# Substitutions in an antibody Fv modelled against an archaeal molybdopterin synthase sulfur carrier subunit

A strand histidine, neighboured by hydrophobic side chains and charged loops, marks this site on the molybdopterin synthase sulfur carrier subunit from Archaea. All structures and binding effects described here were computed, and none was measured.

Target: MVKVKLFANFREIVGSKEIEVNVKSVKELLDLLVKDHPKLKDHFSGDKIKEYVHIMINGKIVDDLNVGLKQNDVVAIFPPVSGG

Starting Fv: VH: DVQLQESGPSLVKPSQTLSLTCSVTGDSITRDSWSWIRKFPGNRLEYMGFVYSNGRTYYNPSLKSRISITRDTSKNQYYLDLNSVTTEDTATYYCANDKRGYWGQGTLVTVSA VL: DIVLTQSPATLSVTPGNSVSLSCRASQSIMGFLHWYQQKSHESPRLLIKYADRLLSGIPSRFSGSGSGTDFTLSINSVETEDFGMYFCQQRWAKLPTFGGGTKLEIK

Predicted complex (target, then binder):
Amino acid sequence: MVKVKLFANFREIVGSKEIEVNVKSVKELLDLLVKDHPKLKDHFSGDKIKEYVHIMINGKIVDDLNVGLKQNDVVAIFPPVSGG
Amino acid sequence: DVQLQESGPSLVKPSQTLSLTCSVTGDSITRDSWSWIRKFPGNRLEYMGFVYSNGRTYYNPSLKSRISITRDTSKNQYYLDLNSVTTEDTATYYCANDKRGYWGQGTLVTVSA
Amino acid sequence: DIVLTQSPATLSVTPGNSVSLSCRASQSIMGFLHWYQQKSHESPRLLIKYADRLLSGIPSRFSGSGSGTDFTLSINSVETEDFGMYFCQQRWAKLPTFGGGTKLEIK
């Protein structure tokens, strides 16, 4: 199982600050989240991680959908901080 | 191979609108985000704004009443309009996909009477 | 806006010596810091993403380090083609911002 921590608007859409899922890659995780929560489609769909999505695995920044996930990995998904 | 090229006037009068075109080859502008960034005399860089793959835009709050970024997906081009320019808008203007390290050559725009 | 303060403003170095360039953020940006080189009459060239990830094709004498608020670009054994401006950029916030730059020049 992979633990997924969600922040800000992503937390609000999913309805939980964390979930556990059985997925093998970042792409598979984002596809599952869109399937379960269609409002995430604009954020998580496509062939690249969107500019307004930050993803970390075990505290390390990830910018590639093809990165693999292992049992007990912790994934954090959050938007950029609003500037201004 | 992604390439970007700016085009437009090199001289604009105060109070007019500065309008630039970025022509993109080697990728579709609908599949990524595309930016306008300017460099003032004295080497200060300012991020002006960008257009997302879905066509939504984000503008630097310091410019938000004056800036518009648009695109023509059939020409694979995106555009900058900066209204009500002053001499403080004199800069080299770049179009870029900066997160991937792709930049145009830059175009110097001078705002002068 | 997140302010990036680069120091020194100018760094004079003899080719073959090593240098370090500093970038400090006004708040934590985690590791969302990128380094650019810009030579005279050229467009910016991305060197390093996410503080320490060297882009393909960039010489290995370039390296980056840091996290949070304090970041360093190091050039081991500076070569004549390395002279020019160096900018840090944060992409942690929705509005990316740049540092004021460090000019690397021949001593």
């Amino acid at each position: 199982m992979v633990k997924v921590k969600l922040f800000a608007n992503f937390r609000e859409i999913v309805g939980s600050k964390e979930i556990e899922v059985n997925v093998k890659s970042v792409k598979e995780l984002l596809d599952l989240l869109v399937k379960d929560h269609p409002k995430l489609k604009d954020h998580f769909s496509g062939d690249k991680i969107k500019e307004y999505v930050h993803i970390m695995i075990n505290g390390k920044i990830v910018d590639d959908l093809n990165v693999g996930l292992k049992q007990n990995d912790v994934v954090a998904i959050f938007p950029p901080v609003s500037g201004g | 191979d992604v390439q970007l090229q700016e085009s437009g006037p090199s001289l604009v009068k105060p109070s007019q609108t500065l309008s630039l075109t970025c022509s993109v080859t080697g990728d579709s502008i609908t599949r990524d985000s595309w930016s306008w960034i300017r460099k003032f005399p004295g080497n200060r860089l300012e991020y002006m704004g960008f257009v997302y793959s879905n066509g939504r835009t984000y503008y630097n709050p310091s410019l938000k009443s004056r800036i518009s970024i648009t695109r023509d997906t059939s020409k694979n081009q995106y555009y900058l309009d900066l209204n009500s320019v002053t001499t403080e808008d004199t800069a080299t203007y770049y179009c870029a996909n900066d997160k991937r390290g792709y930049w145009g050559q830059g175009t110097l725009v001078t705002v002068s009477a | 806006d997140i302010v990036l303060t680069q120091s020194p403003a100018t760094l004079s170095v003899t080719p073959g010596n090593s240098v370090s360039l500093s970038c400090r953020a006004s708040q934590s940006i985690m590791g969302f810091l990128h380094w650019y080189q810009q030579k005279s009459h050229e467009s910016p060239r991305l060197l390093i993403k996410y503080a320490d990830r060297l882009l393909s094709g960039i010489p290995s004498r370039f390296s980056g380090s840091g996290s949070g608020t304090d970041f360093t670009l190091s050039i081991n054994s500076v070569e004549t083609e390395d002279f020019g401006m160096y900018f840090c950029q944060q992409r942690w916030a929705k509005l990316p911002t740049f540092g004021g730059g460090t000019k690397l020049e021949i001593k």

Numbering is sequential along each chain. Binder residues are labelled VH or VL, and all others belong to the target. Each mutant was built from and compared with the working design, the best one so far.

## Mutant 1: VH Arg31

With alanine in place of VH Arg31, predicted affinity stayed about where it was. This CDR-H1 arginine had only grazed Asp47 and Lys48, and alanine still brushed Lys48, so little was lost.

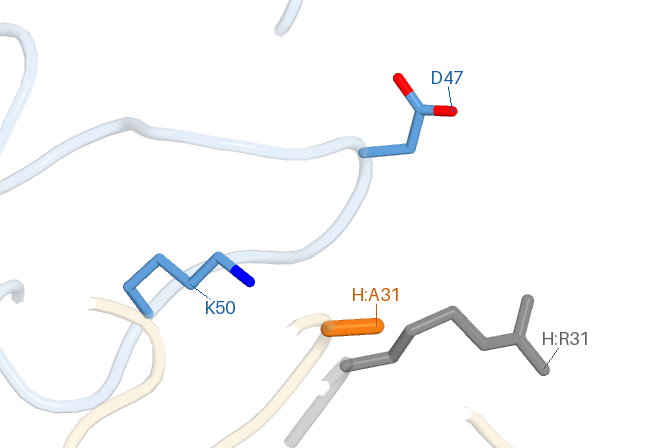
Alanine (orange) in place of VH Arg31 (gray), with the target's Asp47 and Lys50 in blue. Throughout, dashed lines are the polar contacts of just the one model drawn; only those that persist from model to model count as bonds in the text.

## Mutant 2: VL Tyr50

Lysine in place of VL Tyr50 sharply reduced predicted binding. The CDR-L2 tyrosine had packed against Ile61 and Asp63, whereas the mutant could not be placed reliably. A positive charge near Asp63 was apparently no substitute for the ring.

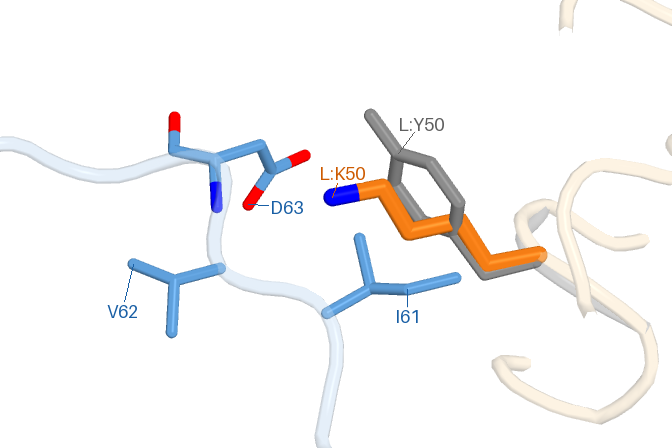
Lysine in place of VL Tyr50, laid onto the earlier pose beside Ile61, Val62 and Asp63.

## Mutant 3: VH Arg100

Tyrosine in place of VH Arg100 was predicted to be beneficial and entered the working design. The CDR-H3 arginine had sat close to the like-charged Lys48. Tyrosine made only glancing contact there, suggesting that the gain came from relieved repulsion. Elsewhere, VL Arg53 exchanged packing on Ile61 for a salt bridge with Asp63.

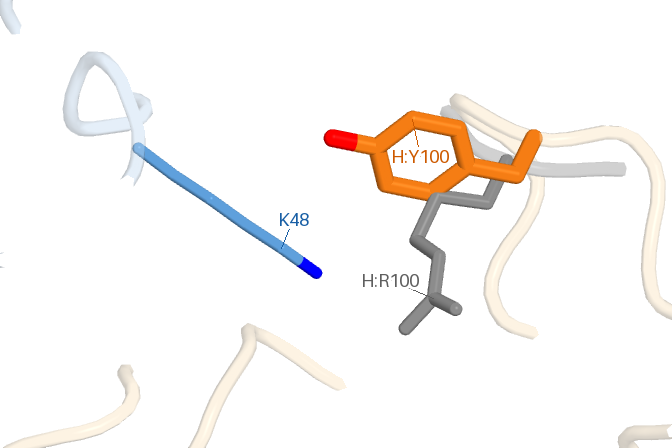
Tyrosine in place of VH Arg100, with Lys48.

## Mutant 4: VH Arg31

Asparagine in place of VH Arg31 seemed to do little in the model. Arginine now formed a salt bridge with Asp47, while asparagine merely skimmed Lys48. The bridge appeared dispensable, as solvent-exposed ion pairs often are.

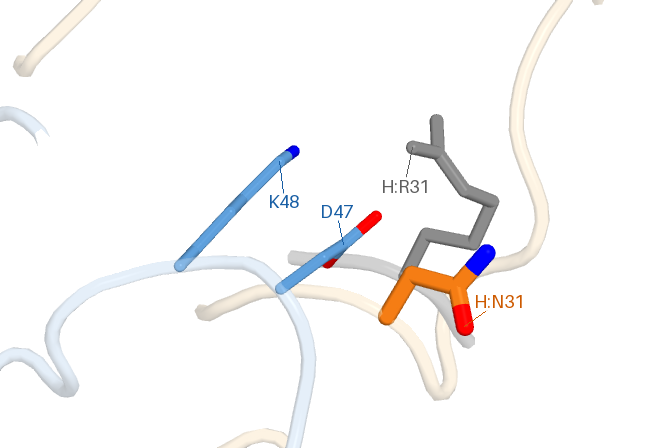
Asparagine in place of VH Arg31, with Asp47 and Lys48.

## Mutant 5: VL Tyr50

With phenylalanine in place of VL Tyr50, predicted affinity fell steeply. No dependable pose emerged, although the ring that had rested on Ile61 and Asp63 was retained. The missing hydroxyl may therefore matter, but the tyrosine's contacts did not reveal why.

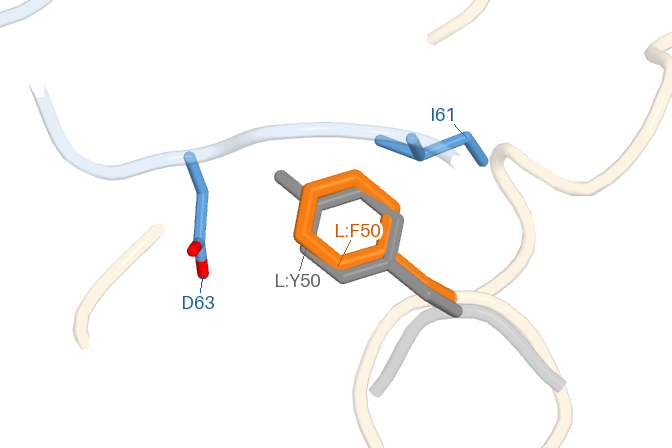
Phenylalanine in place of VL Tyr50, with Ile61 and Asp63.

## Mutant 6: VL Tyr50

Predicted binding with valine in place of VL Tyr50 was greatly reduced. Valine still packed on Ile61 but lost Asp63, against which the framework residue VL Lys49 now packed. Together, the substitutions here suggested a need for both tyrosine's ring and its polar tip.

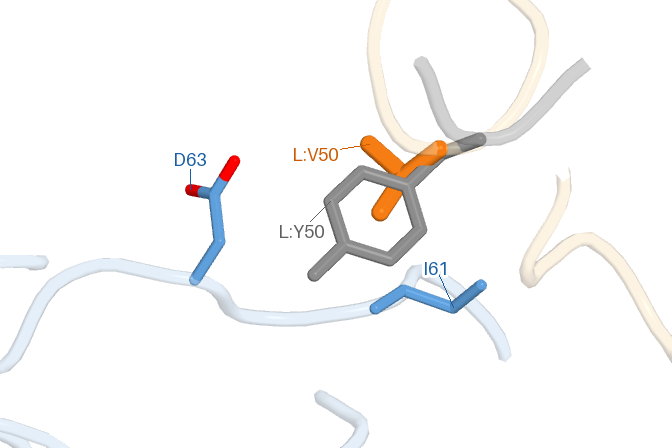
Valine in place of VL Tyr50, with Ile61 and Asp63.

## Mutant 7: VH Lys99

Glutamate in place of VH Lys99 was predicted to be highly detrimental. The CDR-H3 lysine had lightly touched Ile49 and Glu51, and the mutant's pose was uncertain. An acid so near Glu51 was probably repelled.

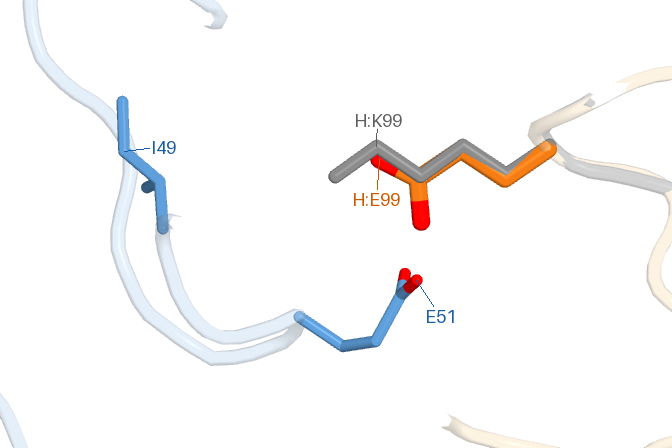
Glutamate in place of VH Lys99, laid onto the earlier pose beside Ile49 and Glu51.

## Mutant 8: VL Trp92

Leucine in place of VL Trp92 seemed to help predicted binding and was carried forward. The CDR-L3 tryptophan had packed on His54, Phe78 and Val81. Leucine retained the Val81 packing and a backbone hydrogen bond to His54, and also bonded to Val81 backbone to backbone. VL Met30 and VL Phe32 now reached Phe78, so the smaller side chain may have let them settle closer. VH Asn54 gained a hydrogen bond to Asp42, while VL Arg53 lost its bridge to Asp63.

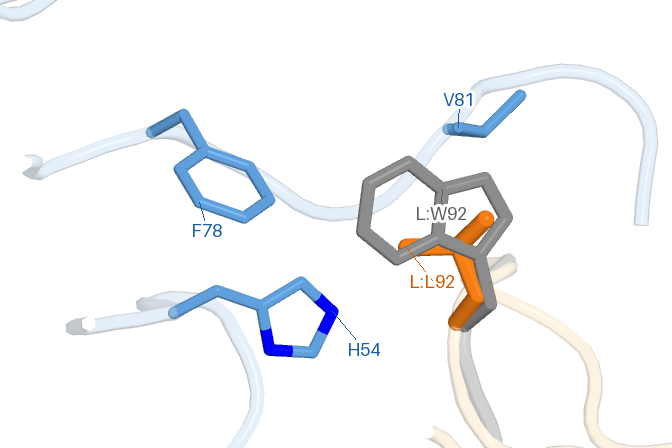
Leucine in place of VL Trp92, with His54, Phe78 and Val81.

## Mutant 9: VH Arg31

With serine in place of VH Arg31, computed affinity hardly moved. The Asp47 salt bridge gave way to a faint touch on Lys48, again suggesting a tolerant position. VL Arg53 regained its bridge to Asp63, and VH Asn54 lost its bond to Asp42.

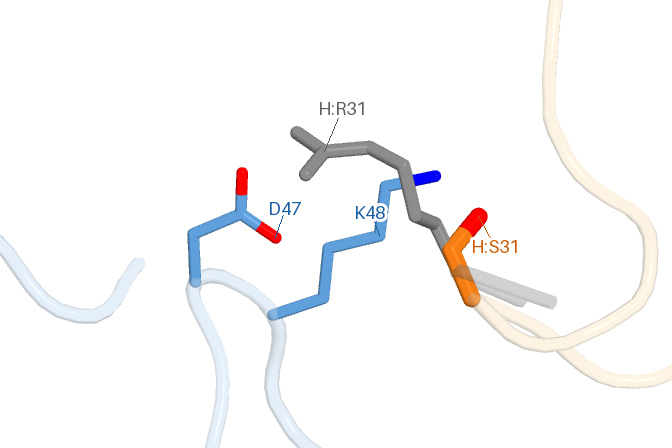
Serine in place of VH Arg31, with Asp47 and Lys48.

## Mutant 10: VL Arg91

Predicted binding dropped heavily with aspartate in place of VL Arg91. The CDR-L3 arginine had formed a salt bridge with Glu51, and the mutant yielded no trustworthy pose. Charge reversal presumably turned that attraction into repulsion.

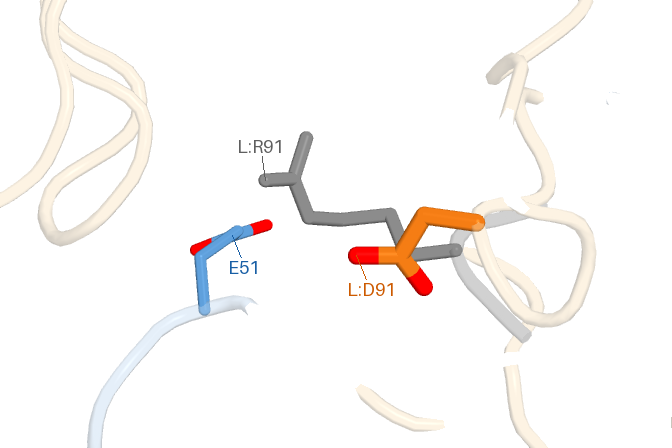
Aspartate in place of VL Arg91, laid onto the earlier pose beside Glu51.

## Mutant 11: VH Lys99 and VL Lys94

Arginine in place of VH Lys99, with glutamine in place of VL Lys94, was predicted to be beneficial, and both joined the working design. Arginine preserved lysine's hydrogen bond to the Ile49 backbone and added packing on Glu51, to which VH Ser33 now hydrogen-bonded. In CDR-L3, glutamine maintained the main-chain bond with Val81. The new contacts centred on Glu51, but neither substitution could be credited alone.

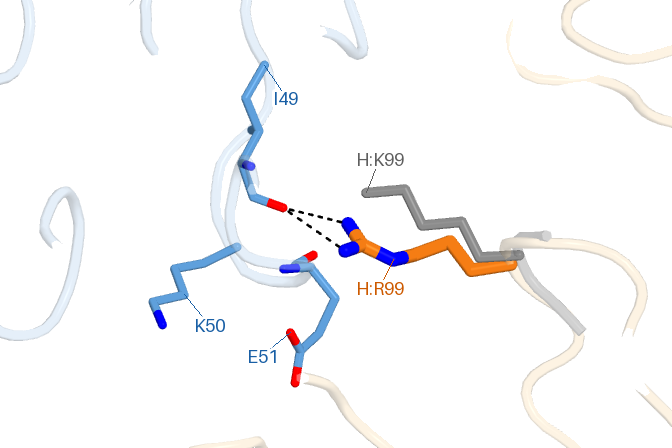
Arginine in place of VH Lys99, with Ile49, Lys50 and Glu51.

## Mutant 12: VH Arg99 and VL Gln94

Asparagine in place of VH Arg99, with alanine in place of VL Gln94, seemed to hurt predicted binding badly. Asparagine packed on Glu51 but lost the Ile49 backbone, while alanine kept the main-chain bond with Val81. The VH Arg31 bridge to Asp47 and the VH Ser33 bond to Glu51 disappeared, although VL Arg53 bridged to Asp63. This pair alone could not assign the loss to either substitution.

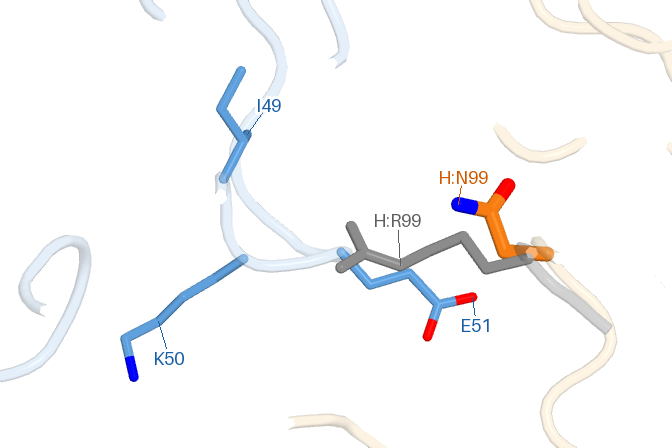
Asparagine in place of VH Arg99 in the double mutant, with Ile49, Lys50 and Glu51.

## Mutant 13: VH Arg99

With only asparagine in place of VH Arg99, predicted affinity fell sharply. Arginine had engaged the Ile49 backbone and Glu51, whereas this mutant had no reliable pose. The substitution was thus sufficient for a large loss, suggesting that the position needed a long, positive side chain.

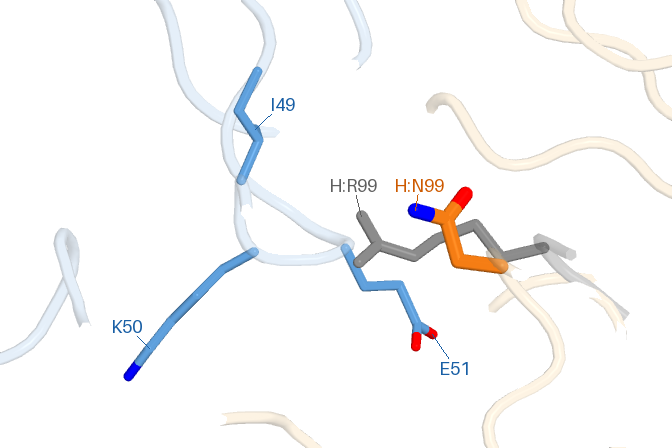
Asparagine in place of VH Arg99, with Ile49, Lys50 and Glu51.

## Mutant 14: VH Asn54 and VL Gln94

Predicted binding was essentially unchanged with aspartate in place of VH Asn54 and leucine in place of VL Gln94. In CDR-H2, aspartate gave up the hydrogen bond to Asp42 and found no stable partner. Leucine kept the main-chain bond with Val81 and added packing on Pro80, while VH Ser33 stopped packing on Glu51. The effects may have been small or may have cancelled.

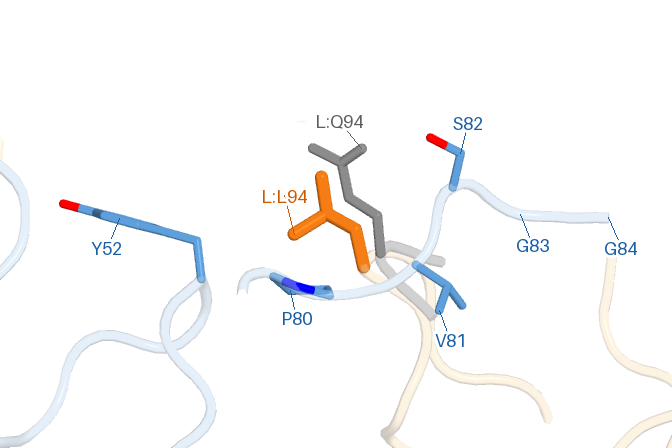
Leucine in place of VL Gln94, with the target's Tyr52 and Pro80 through Gly84.

## Mutant 15: VL Arg53

Tryptophan in place of VL Arg53 was predicted to be detrimental. The CDR-L2 arginine had hydrogen-bonded to the Ile61 backbone, whereas tryptophan packed on Ile61 and Asp63. At Glu51, a bond from VH Ser33 gave way to a backbone bond from VH Ser53. The added packing apparently did not repay the lost polar contact and charge.

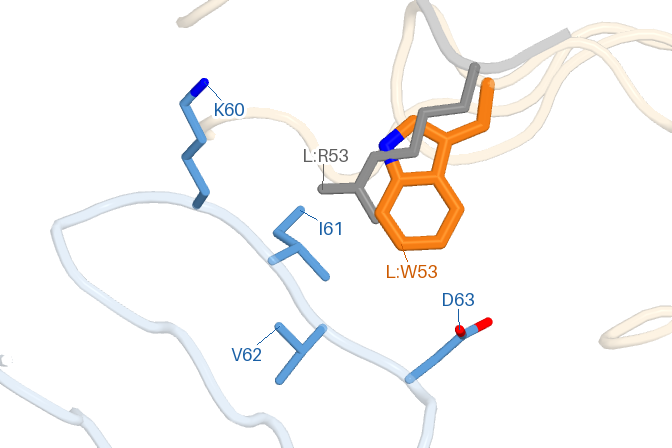
Tryptophan in place of VL Arg53, with Lys60, Ile61, Val62 and Asp63.

## Mutant 16: VL Arg91 and VL Ala93

Asparagine in place of VL Arg91, with methionine in place of VL Ala93, seemed to hurt greatly in the model. Arginine had by now only grazed His54, and asparagine made a backbone hydrogen bond to it. Methionine packed on Val81 and Gly83, where alanine had skimmed Pro80 and Val81. VH Arg99 pressed against the like-charged Lys48, and the Asp63 salt bridge passed from VL Lys49 to VL Arg53. These shifts may have outweighed the new contacts, but neither substitution was tested alone.

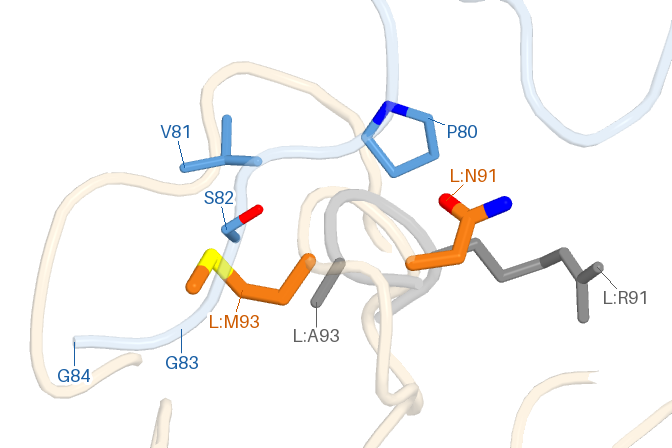
Methionine in place of VL Ala93 and asparagine in place of VL Arg91, with Pro80 through Gly84.

## The final design

Mutant 11 was the best overall, with a confidently modelled interface and far better predicted binding than the starting Fv. It carried VH Arg99, VH Tyr100, VL Leu92 and VL Gln94.

Final Fv: VH: DVQLQESGPSLVKPSQTLSLTCSVTGDSITRDSWSWIRKFPGNRLEYMGFVYSNGRTYYNPSLKSRISITRDTSKNQYYLDLNSVTTEDTATYYCANDRYGYWGQGTLVTVSA VL: DIVLTQSPATLSVTPGNSVSLSCRASQSIMGFLHWYQQKSHESPRLLIKYADRLLSGIPSRFSGSGSGTDFTLSINSVETEDFGMYFCQQRLAQLPTFGGGTKLEIK

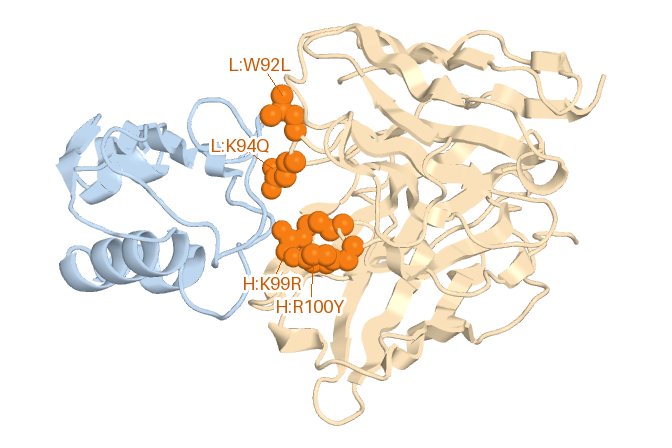
The final complex, with the target pale blue, the binder pale orange and side chains that differ from the start as orange spheres.

## What the predictions favored

Around Ile61 and Asp63, the predictions favored tyrosine at VL 50 and arginine at VL 53, with VL Lys49 supplying a salt bridge. Near Ile49 and Glu51, they favored a long, positive side chain at VH 99 and retention of VL Arg91. Beside Lys48, neutral tyrosine was preferred to arginine at VH 100.

On the surface formed by His54, Met56, Phe78 and Val81, leucine was preferred to tryptophan at VL 92, with VL Met30 and VL Phe32 providing hydrophobic packing. VL 94 bonded through its backbone with every side chain tried, and VH 31 was tolerant.

The predictions disfavored acids facing Glu51, positive charge crowding Lys48, asparagine at VH 99, tryptophan at VL 53, and every tested replacement of VL Tyr50, even phenylalanine.